# Tuning a nanobody against Campylobacter concisus glutamate racemase

The surface this nanobody covers on glutamate racemase from Campylobacter concisus is a patchwork of loops, short strand segments and helix ends, mixing charged side chains, exposed backbone and small hydrophobic spots.

Target sequence: MRIGIFDSGLGGLSVLNEALSKLSEHEFLYYADVKNVPYGQKSRDEILKFSFDAVKFLVKNGAKAVVVACNTATSVAIKELRANLSVPIIGMEPAVKKAHDLSHDDALKTLVIATPVTVNGAKLKELIINLNAKDKTELLALPRLVNFAEKAEFESENVKSYLKEELVKFDLSKFDFLVLGCTHFNYFKDSLREILPPNVSIIDGNEGTIKRLISELGLKISSVNLTPNVKFFYSGEEVCEQNELEKISRNLARLEKMRAIC

Starting nanobody: QVQLQESGGGLVQPGGSLRLSCAASGFPLSEARMRWYRQAPGEEREFVAFISQEGDYTNYADSVKGRFTISRDNGKNTLYLQMNSLKPEDTAVYFCVAIGPDLERSWGQGTQVTVSS

This is the structural model for those sequences.
């Protein structure tokens, strides 16, 4: 089956990496909207338009389902995409539900880091209210991490200083989880682990998103030893240049290294 | 397969001390981060203390800081909670919890601590 994966940029490669570990027999189309990244500070009308353009492109190119691997685009566009497209559309949610389920209703808090649009979005707020977790959940917008990730700037002092300055706002001894509410933030798990005290666990929504994809489509999980079948597109243009393919490969290798960090 | 069994609870007067033990079986304690929780009747479960796998980091709830000490003996596969200067507010069922590398939690059955004159 041909499956589309859309992200505003290269953050959704973390979702692709998860998909390849379980669905190696399938064909993937990966769409990064590099002309318009970052989405986390765009208007809702812009994000909606960009999301429709990307998802329509993937369907036109034979995608039988599309994963919206952008938390910001999911927050803004998922309802409209589902209403106007005939293929299954699977969105990202912050891993707040997983944090809630793992916490067993204790008094420790969850910190959700995301883009400004996601932090202020109705979807995340409604989810937190529905989980009865409003008093136990803090939100923090980290827009600069998207820019750092798109430049492949993962371990610089600029990244570490930014994270330290933002996280000092919280008494992290009172927290159980840090939730990655943006797929781009997966690139920074090592820096986050250095800053976070050992009592805080890092979680993301990638595994849960792929489990939902599998469940909605009735897919068979495969043991992975197959060469990946993936085509990459930047804002509607297929990526064929060797230098760009090597950059994607290095990003995927980094994301695989980050998977074990929790 | 993972089993945690608390012991050492009982009745103690205010100002007294107790030492709780949590014996782990079915897994090496060295592979888990460990916590103590407590729950008083009609109340939500409350975090008490955390200890890292190596024992080099500990964290405490404000209500017990300075009075309680969490420790581990990986050789005996056992977690401890030393509770000093006990108050009636410390009356609760105390649970140990193992957090594995997959973030799944395994709970003990609990041991009752009652602080009363």
């Amino acid at each position: 089956m041909r499956i589309g994966i859309f992200d505003s940029g290269l953050g959704g490669l973390s979702v692709l990496n998860e998909a390849l570990s379980k669905l190696s027999e399938h064909e993937f189309l990966y769409y990064a909207d590099v002309k318009n990244v970052p989405y986390g500070q765009k208007s809702r009308d812009e994000i909606l338009k960009f999301s429709f353009d990307a998802v329509k492109f993937l369907v036109k190119n034979g995608a039988k389902a599309v994963v919206v691997a952008c938390n910001t685009a999911t927050s803004v566009a998922i309802k409209e995409l589902r209403a106007n497209l005939s293929v299954p559309i699977i969105g990202m949610e912050p891993a707040v539900k997983k944090a809630h389920d793992l916490s067993h209703d204790d008094a420790l808090k969850t910190l959700v880091i995301a883009t400004p649009v996601t932090v202020n979005g109705a979807k995340l707020k409604e989810l937190i209210i529905n989980l009865n977790a409003k008093d136990k959940t803090e939100l923090l917008a980290l827009p600069r991490l998207v820019n750092f990730a798109e430049k492949a700037e993962f371990e610089s002092e600029n990244v570490k200083s930014y994270l330290k300055e933002e996280l000092v706002k919280f008494d992290l001894s009172k927290f159980d989880f840090l939730v990655l509410g943006c797929t781009h933030f997966n690139y920074f798990k090592d820096s986050l682990r250095e800053i976070l005290p050992p009592n805080v666990s890092i979680i993301d929504g990638n595994e849960g998103t792929i489990k939902r994809l599998i469940s909605e489509l009735g897919l068979k999980i495969s043991s992975v030893n197959l060469t990946p079948n993936v085509k990459f597109f930047y804002s509607g243009e297929e990526v064929c240049e060797q230098n760009e393919l090597e950059k994607i490969s290095r990003n995927l290798a980094r994301l695989e290294k980050m998977r074990a960090i929790c | 397969q993972v089993q945690l069994q608390e012991s050492g609870g009982g009745l103690v007067q205010p100002g007294g001390s107790l030492r709780l033990s949590c014996a782990a079986s079915g897994f090496p304690l060295s592979e888990a981060r460990m916590r103590w929780y407590r729950q008083a009747p009609g109340e939500e479960r409350e975090f008490v203390a955390f200890i890292s796998q190596e024992g080099d980091y500990t964290n405490y709830a404000d209500s017990v800081k300075g009075r309680f000490t969490i420790s581990r003996d990986n050789g005996k596969n056992t977690l401890y909670l030393q509770m000093n200067s006990l108050k009636p507010e410390d009356t609760a069922v105390y649970f140990c919890v193992a957090i594995g590398p997959d973030l799944e939690r395994s709970w003990g059955q609990g041991t009752q601590v009652t602080v009363s004159s």

Residues are numbered sequentially along each chain, without an antibody numbering scheme. All structures and binding effects here come from computation, and none has been measured. Each variant is built on the current lead, the best design so far, and compared with it.

## CDR2 and the target's loops

The first swap is F50P. In the starting design, the binder's F50 rests against P198 and N199 in a target loop. The modelled interaction gets much weaker, and the variant has no reliable docked position. Proline removes the broad aromatic face and restricts the backbone, either of which could be responsible.

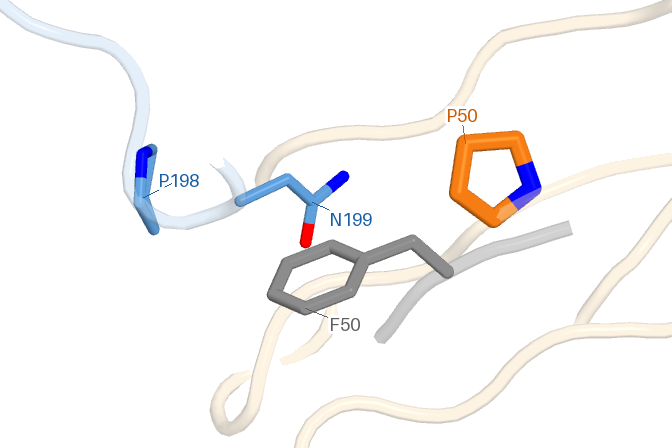
F50P beside target P198 and N199, with the old side chain in gray, the new one in orange and target residues in blue. Only one of the repeated predictions is pictured each time, with dashes for its possible hydrogen bonds; only those that persist from model to model count as bonds in the text.

Further along CDR2, N59 lies against target S173 and hydrogen-bonds to its backbone. With N59S, predicted affinity is essentially unchanged. Serine only grazes target N199, and the binder's R105 loses its packing on target H104, so these contacts seem dispensable. The lead keeps its asparagine.

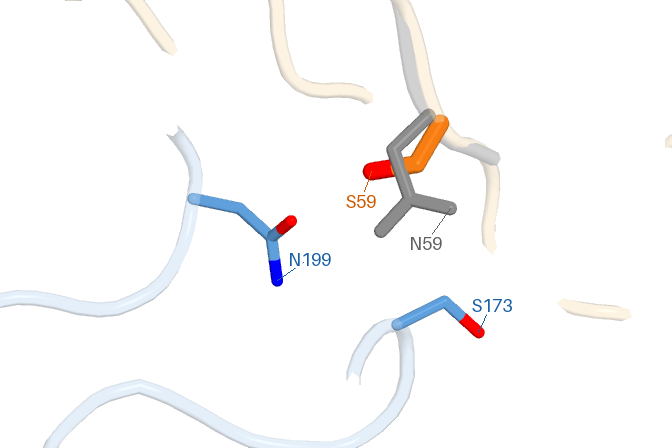
N59S with target S173 and N199.

## CDR3 and CDR1 around the target strand

G100L changes a CDR3 glycine that has no steady contact with the target. The predicted effect is positive, and this variant becomes the current lead. Leucine makes no steady contact either, but the binder's R105 now packs against target F177. Replacing a flexible glycine may help settle the loop in a useful shape.

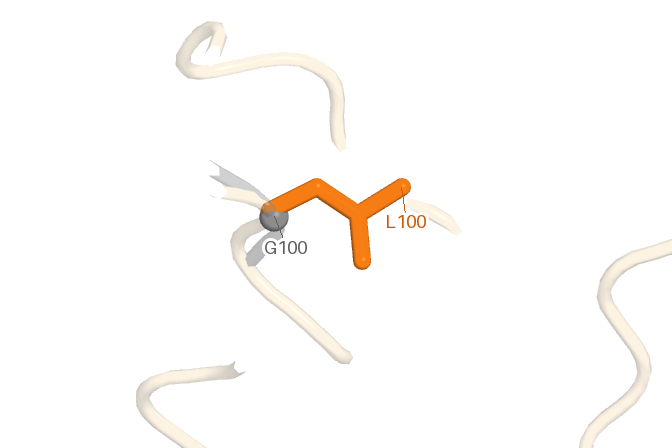
G100L, with no target residue near enough to draw.

In CDR1, R33 hydrogen-bonds to target S201 and the backbone of P198, while sitting near the like charge of target R193. R33Q removes the binder's charge there, and predicted affinity falls sharply. No dependable pose emerges. Arginine's reach and hydrogen-bond donors probably matter more than the nearby repulsion.

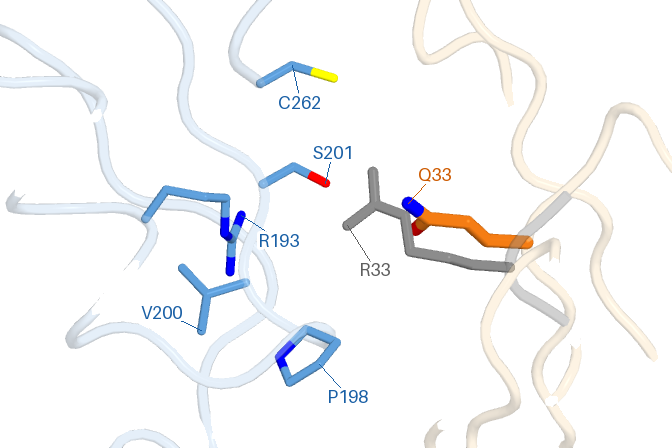
R33Q among target R193, P198, V200, S201 and C262.

Back in CDR3, P101M replaces a proline that just brushes target C262. The swap is predicted to impair binding severely. Methionine makes similarly faint contact with target A260 and C262, so the contacts do little to explain the drop. Proline's rigid ring may be needed to shape the loop.

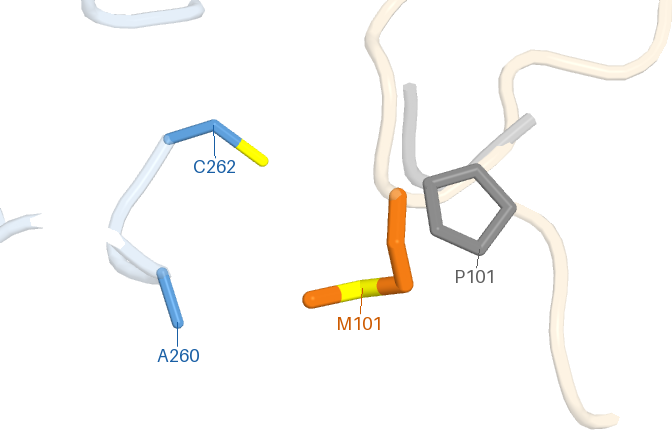
P101M near target A260 and C262.

The binder's L103 nestles against target S201, I203 and C262. With L103W, the modelled interaction becomes far weaker and the nanobody cannot be placed with confidence. Tryptophan is also hydrophobic, but its wide, rigid rings may not fit where leucine does.

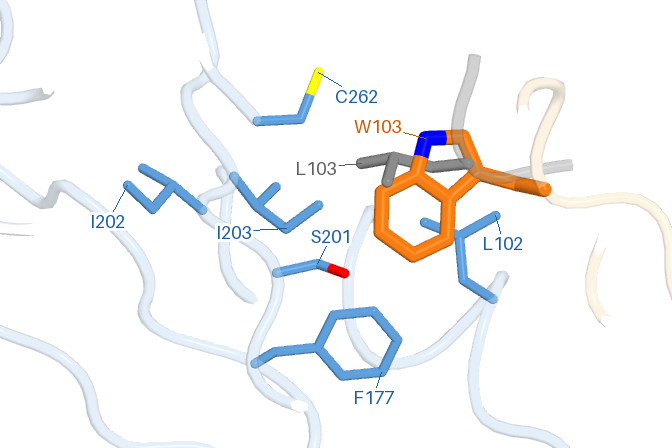
L103W among target L102, F177, S201, I202, I203 and C262.

R33H offers a ring in place of the arginine that bonds to target P198 and S201. The predicted effect is strongly negative, and the pose is again uncertain. Histidine and glutamine can both form hydrogen bonds, but both are shorter than arginine and largely neutral, which suggests that polarity alone is insufficient here.

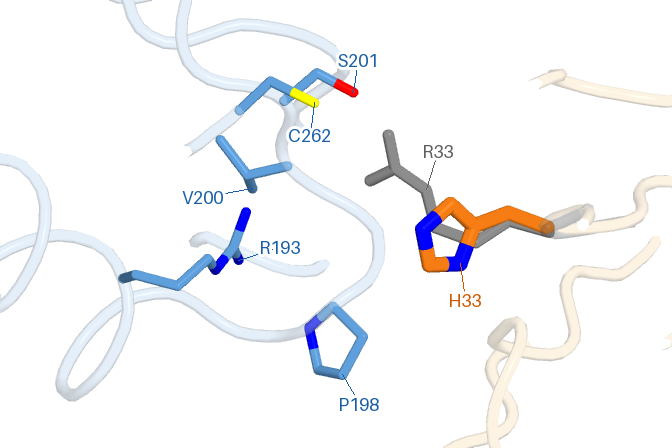
R33H, laid onto the earlier design's pose, with target R193, P198, V200, S201 and C262.

L29F enlarges a CDR1 residue with no lasting target contact. Predicted affinity rises, and the swap joins G100L in the current lead. Phenylalanine also stays clear of the target, so the contacts offer no explanation. It might pack better within the nanobody and support CDR1.

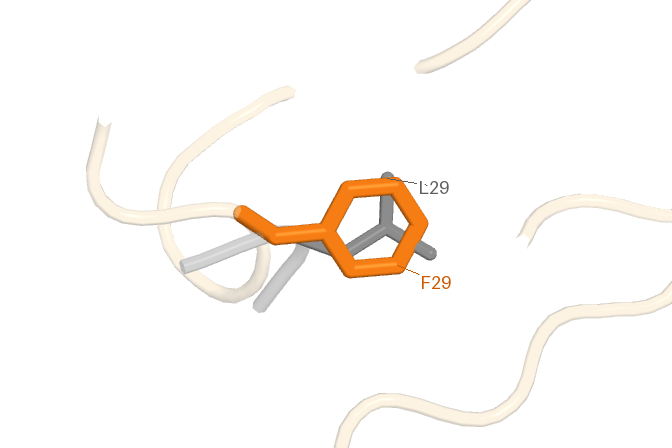
L29F, with no target residue within drawing range.

E104Y alters a CDR3 glutamate that lightly touches target L102. The modelled interaction gets weaker. Tyrosine finds no steady partner on the target, so it appears to trade a well-solvated charge for bulk that goes unused.

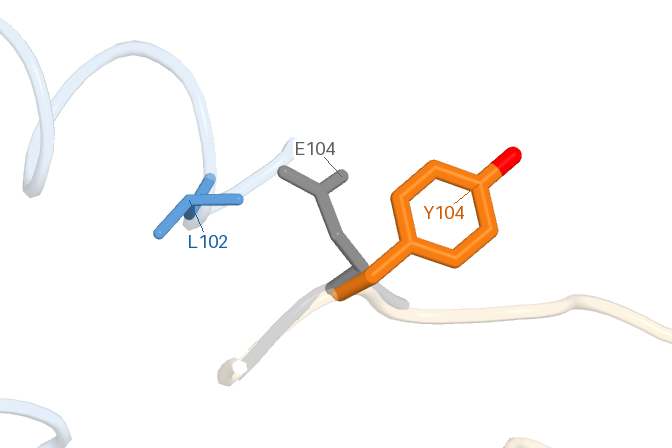
E104Y near target L102.

L103Y puts a tyrosine where the binder's leucine meets target S201, I203 and C262. Predicted affinity falls steeply, leaving no trustworthy binding arrangement. Together with the tryptophan variant, this suggests that the spot suits a compact aliphatic side chain better than a large aromatic one.

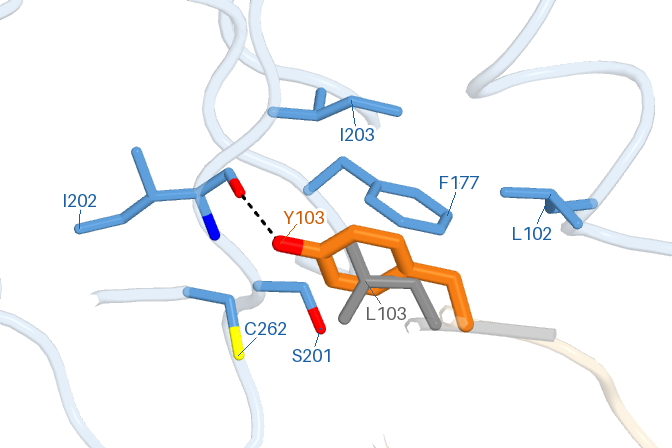
L103Y among target L102, F177, S201, I202, I203 and C262.

In the current lead, R105 forms a salt bridge with target D176 and packs on F177. R105K preserves the positive charge, and it is predicted to impair binding greatly. Lysine pairs with target D106 and D176 and hydrogen-bonds to the backbone of L102, but no longer packs on F177.

Elsewhere, binder Y57 loses its packing on target N199, binder L103 loses target C262, and binder R33 moves away from target R193. Arginine's flat guanidinium group may hold the interface in a register that lysine cannot, even with salt bridges available.

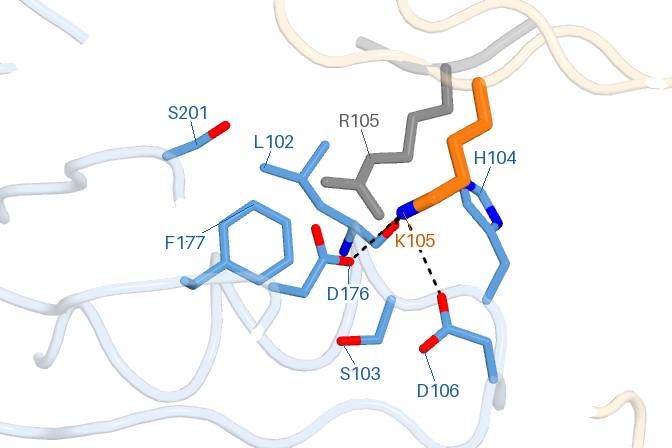
R105K with target L102, H104, D106, D176 and F177.

## CDR2 over the target's proline loop

S52D adds a negative charge at a CDR2 serine that only skims target P198 in the current lead. The modelled interaction gets stronger, and the swap is carried forward alongside L29F and G100L. Aspartate touches P198 just as lightly, but binder R33 is no longer close to target R193. The new charge may steer R33 or offset the positive charge in this area.

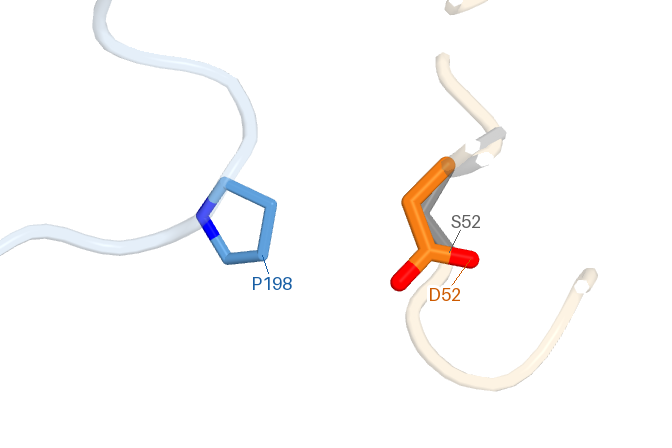
S52D beside target P198.

F50T places a small, branched side chain where the binder's ring covers target P198 and N199. The predicted effect is heavily negative. Threonine keeps N199 but loses P198. The binder's R33 and R45 gain hydrogen bonds to the backbone of target N199 and H104, respectively, and its L103 gains packing on target L102. These additions evidently fail to make up for the missing ring.

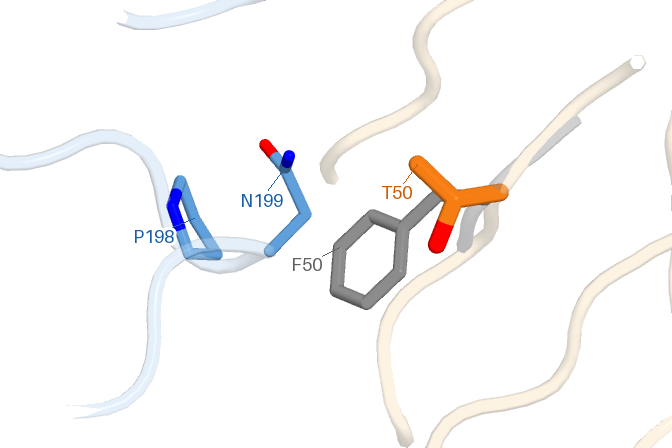
F50T with target P198 and N199.

F50L keeps a sizeable hydrophobic group at the same contact with target P198 and N199. Predicted affinity drops by a wide margin. Leucine also reaches only N199, and binder R33 and L103 gain the same contacts as with threonine. Binder R35 and Y57 lose their hydrogen bonds to target N199, while binder Y37 shifts its bond to the backbone of target D106.

All the replacements tried at position 50 lack an aromatic face. Aromatic rings stack well on proline, so covering P198 is the likely role of F50.

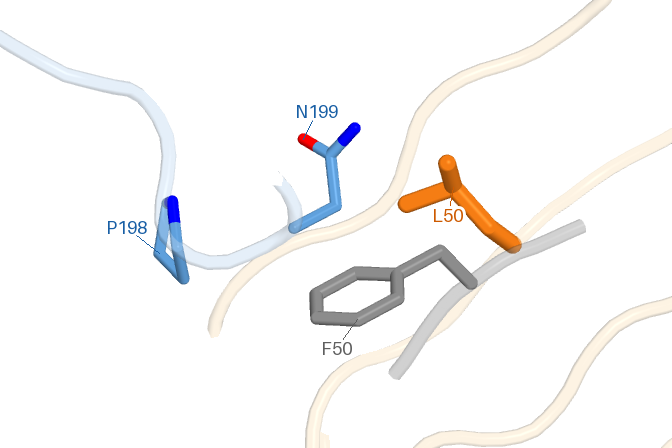
F50L with target P198 and N199.

The binder's Y57 spans target P197, P198 and N199 and hydrogen-bonds to N199. With Y57E, the modelled interaction is much weaker, and no convincing pose remains. Glutamate can accept hydrogen bonds, but its charged tip is probably a poor substitute for a ring lying across prolines.

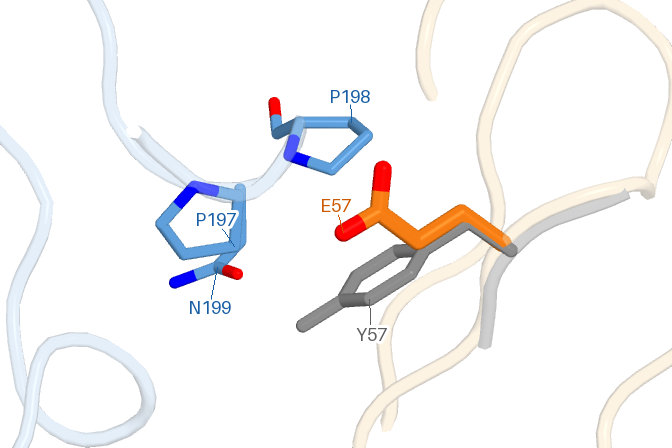
Y57E, laid onto the earlier design's pose, with target P197, P198 and N199.

D52R reverses the charge of the binder's aspartate, which grazes target P198. Predicted affinity falls, and the lead retains D52. Arginine packs more fully on P198, so added contact is no guarantee of a gain. Both swaps here fit a preference for negative charge in an area that already holds binder R33 and target R193.

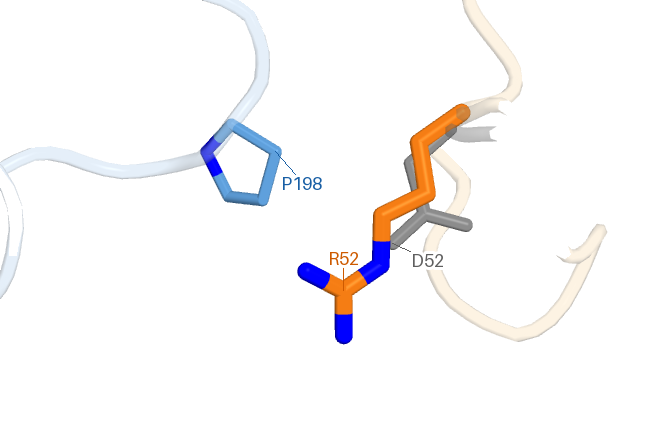
D52R beside target P198.

## The interface as a whole

The best design is L29F/S52D/G100L. Its modelled interaction is far stronger than that of the starting nanobody, and its interface is predicted with confidence.

Final sequence: QVQLQESGGGLVQPGGSLRLSCAASGFPFSEARMRWYRQAPGEEREFVAFIDQEGDYTNYADSVKGRFTISRDNGKNTLYLQMNSLKPEDTAVYFCVAILPDLERSWGQGTQVTVSS

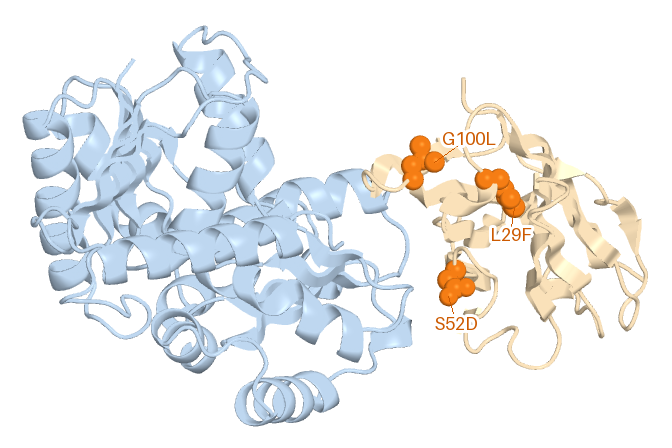
The final complex, with the target in pale blue, the binder in pale orange and the side chains changed by L29F/S52D/G100L as orange spheres.

The predictions favor aromatic side chains at binder positions 50 and 57 over the target's P197–N199 loop, and a compact leucine at 103 against target S201, I203 and C262. They favor arginine at 33, reaching target S201 and the P198 backbone, and at 105, meeting target D176 and F177. Binder R35, Y37, F47, D62 and W107 also contact the target but remain untested, while position 59 tolerates serine.

The predicted gains lie at positions with little or no direct contact: phenylalanine at 29, leucine at 100 and aspartate at 52. Around them, the predictions favor keeping P101 and E104, and avoiding arginine at 52, large aromatics at 103, shorter substitutes for R33 or R105, and loss of the rings that cover the target's prolines.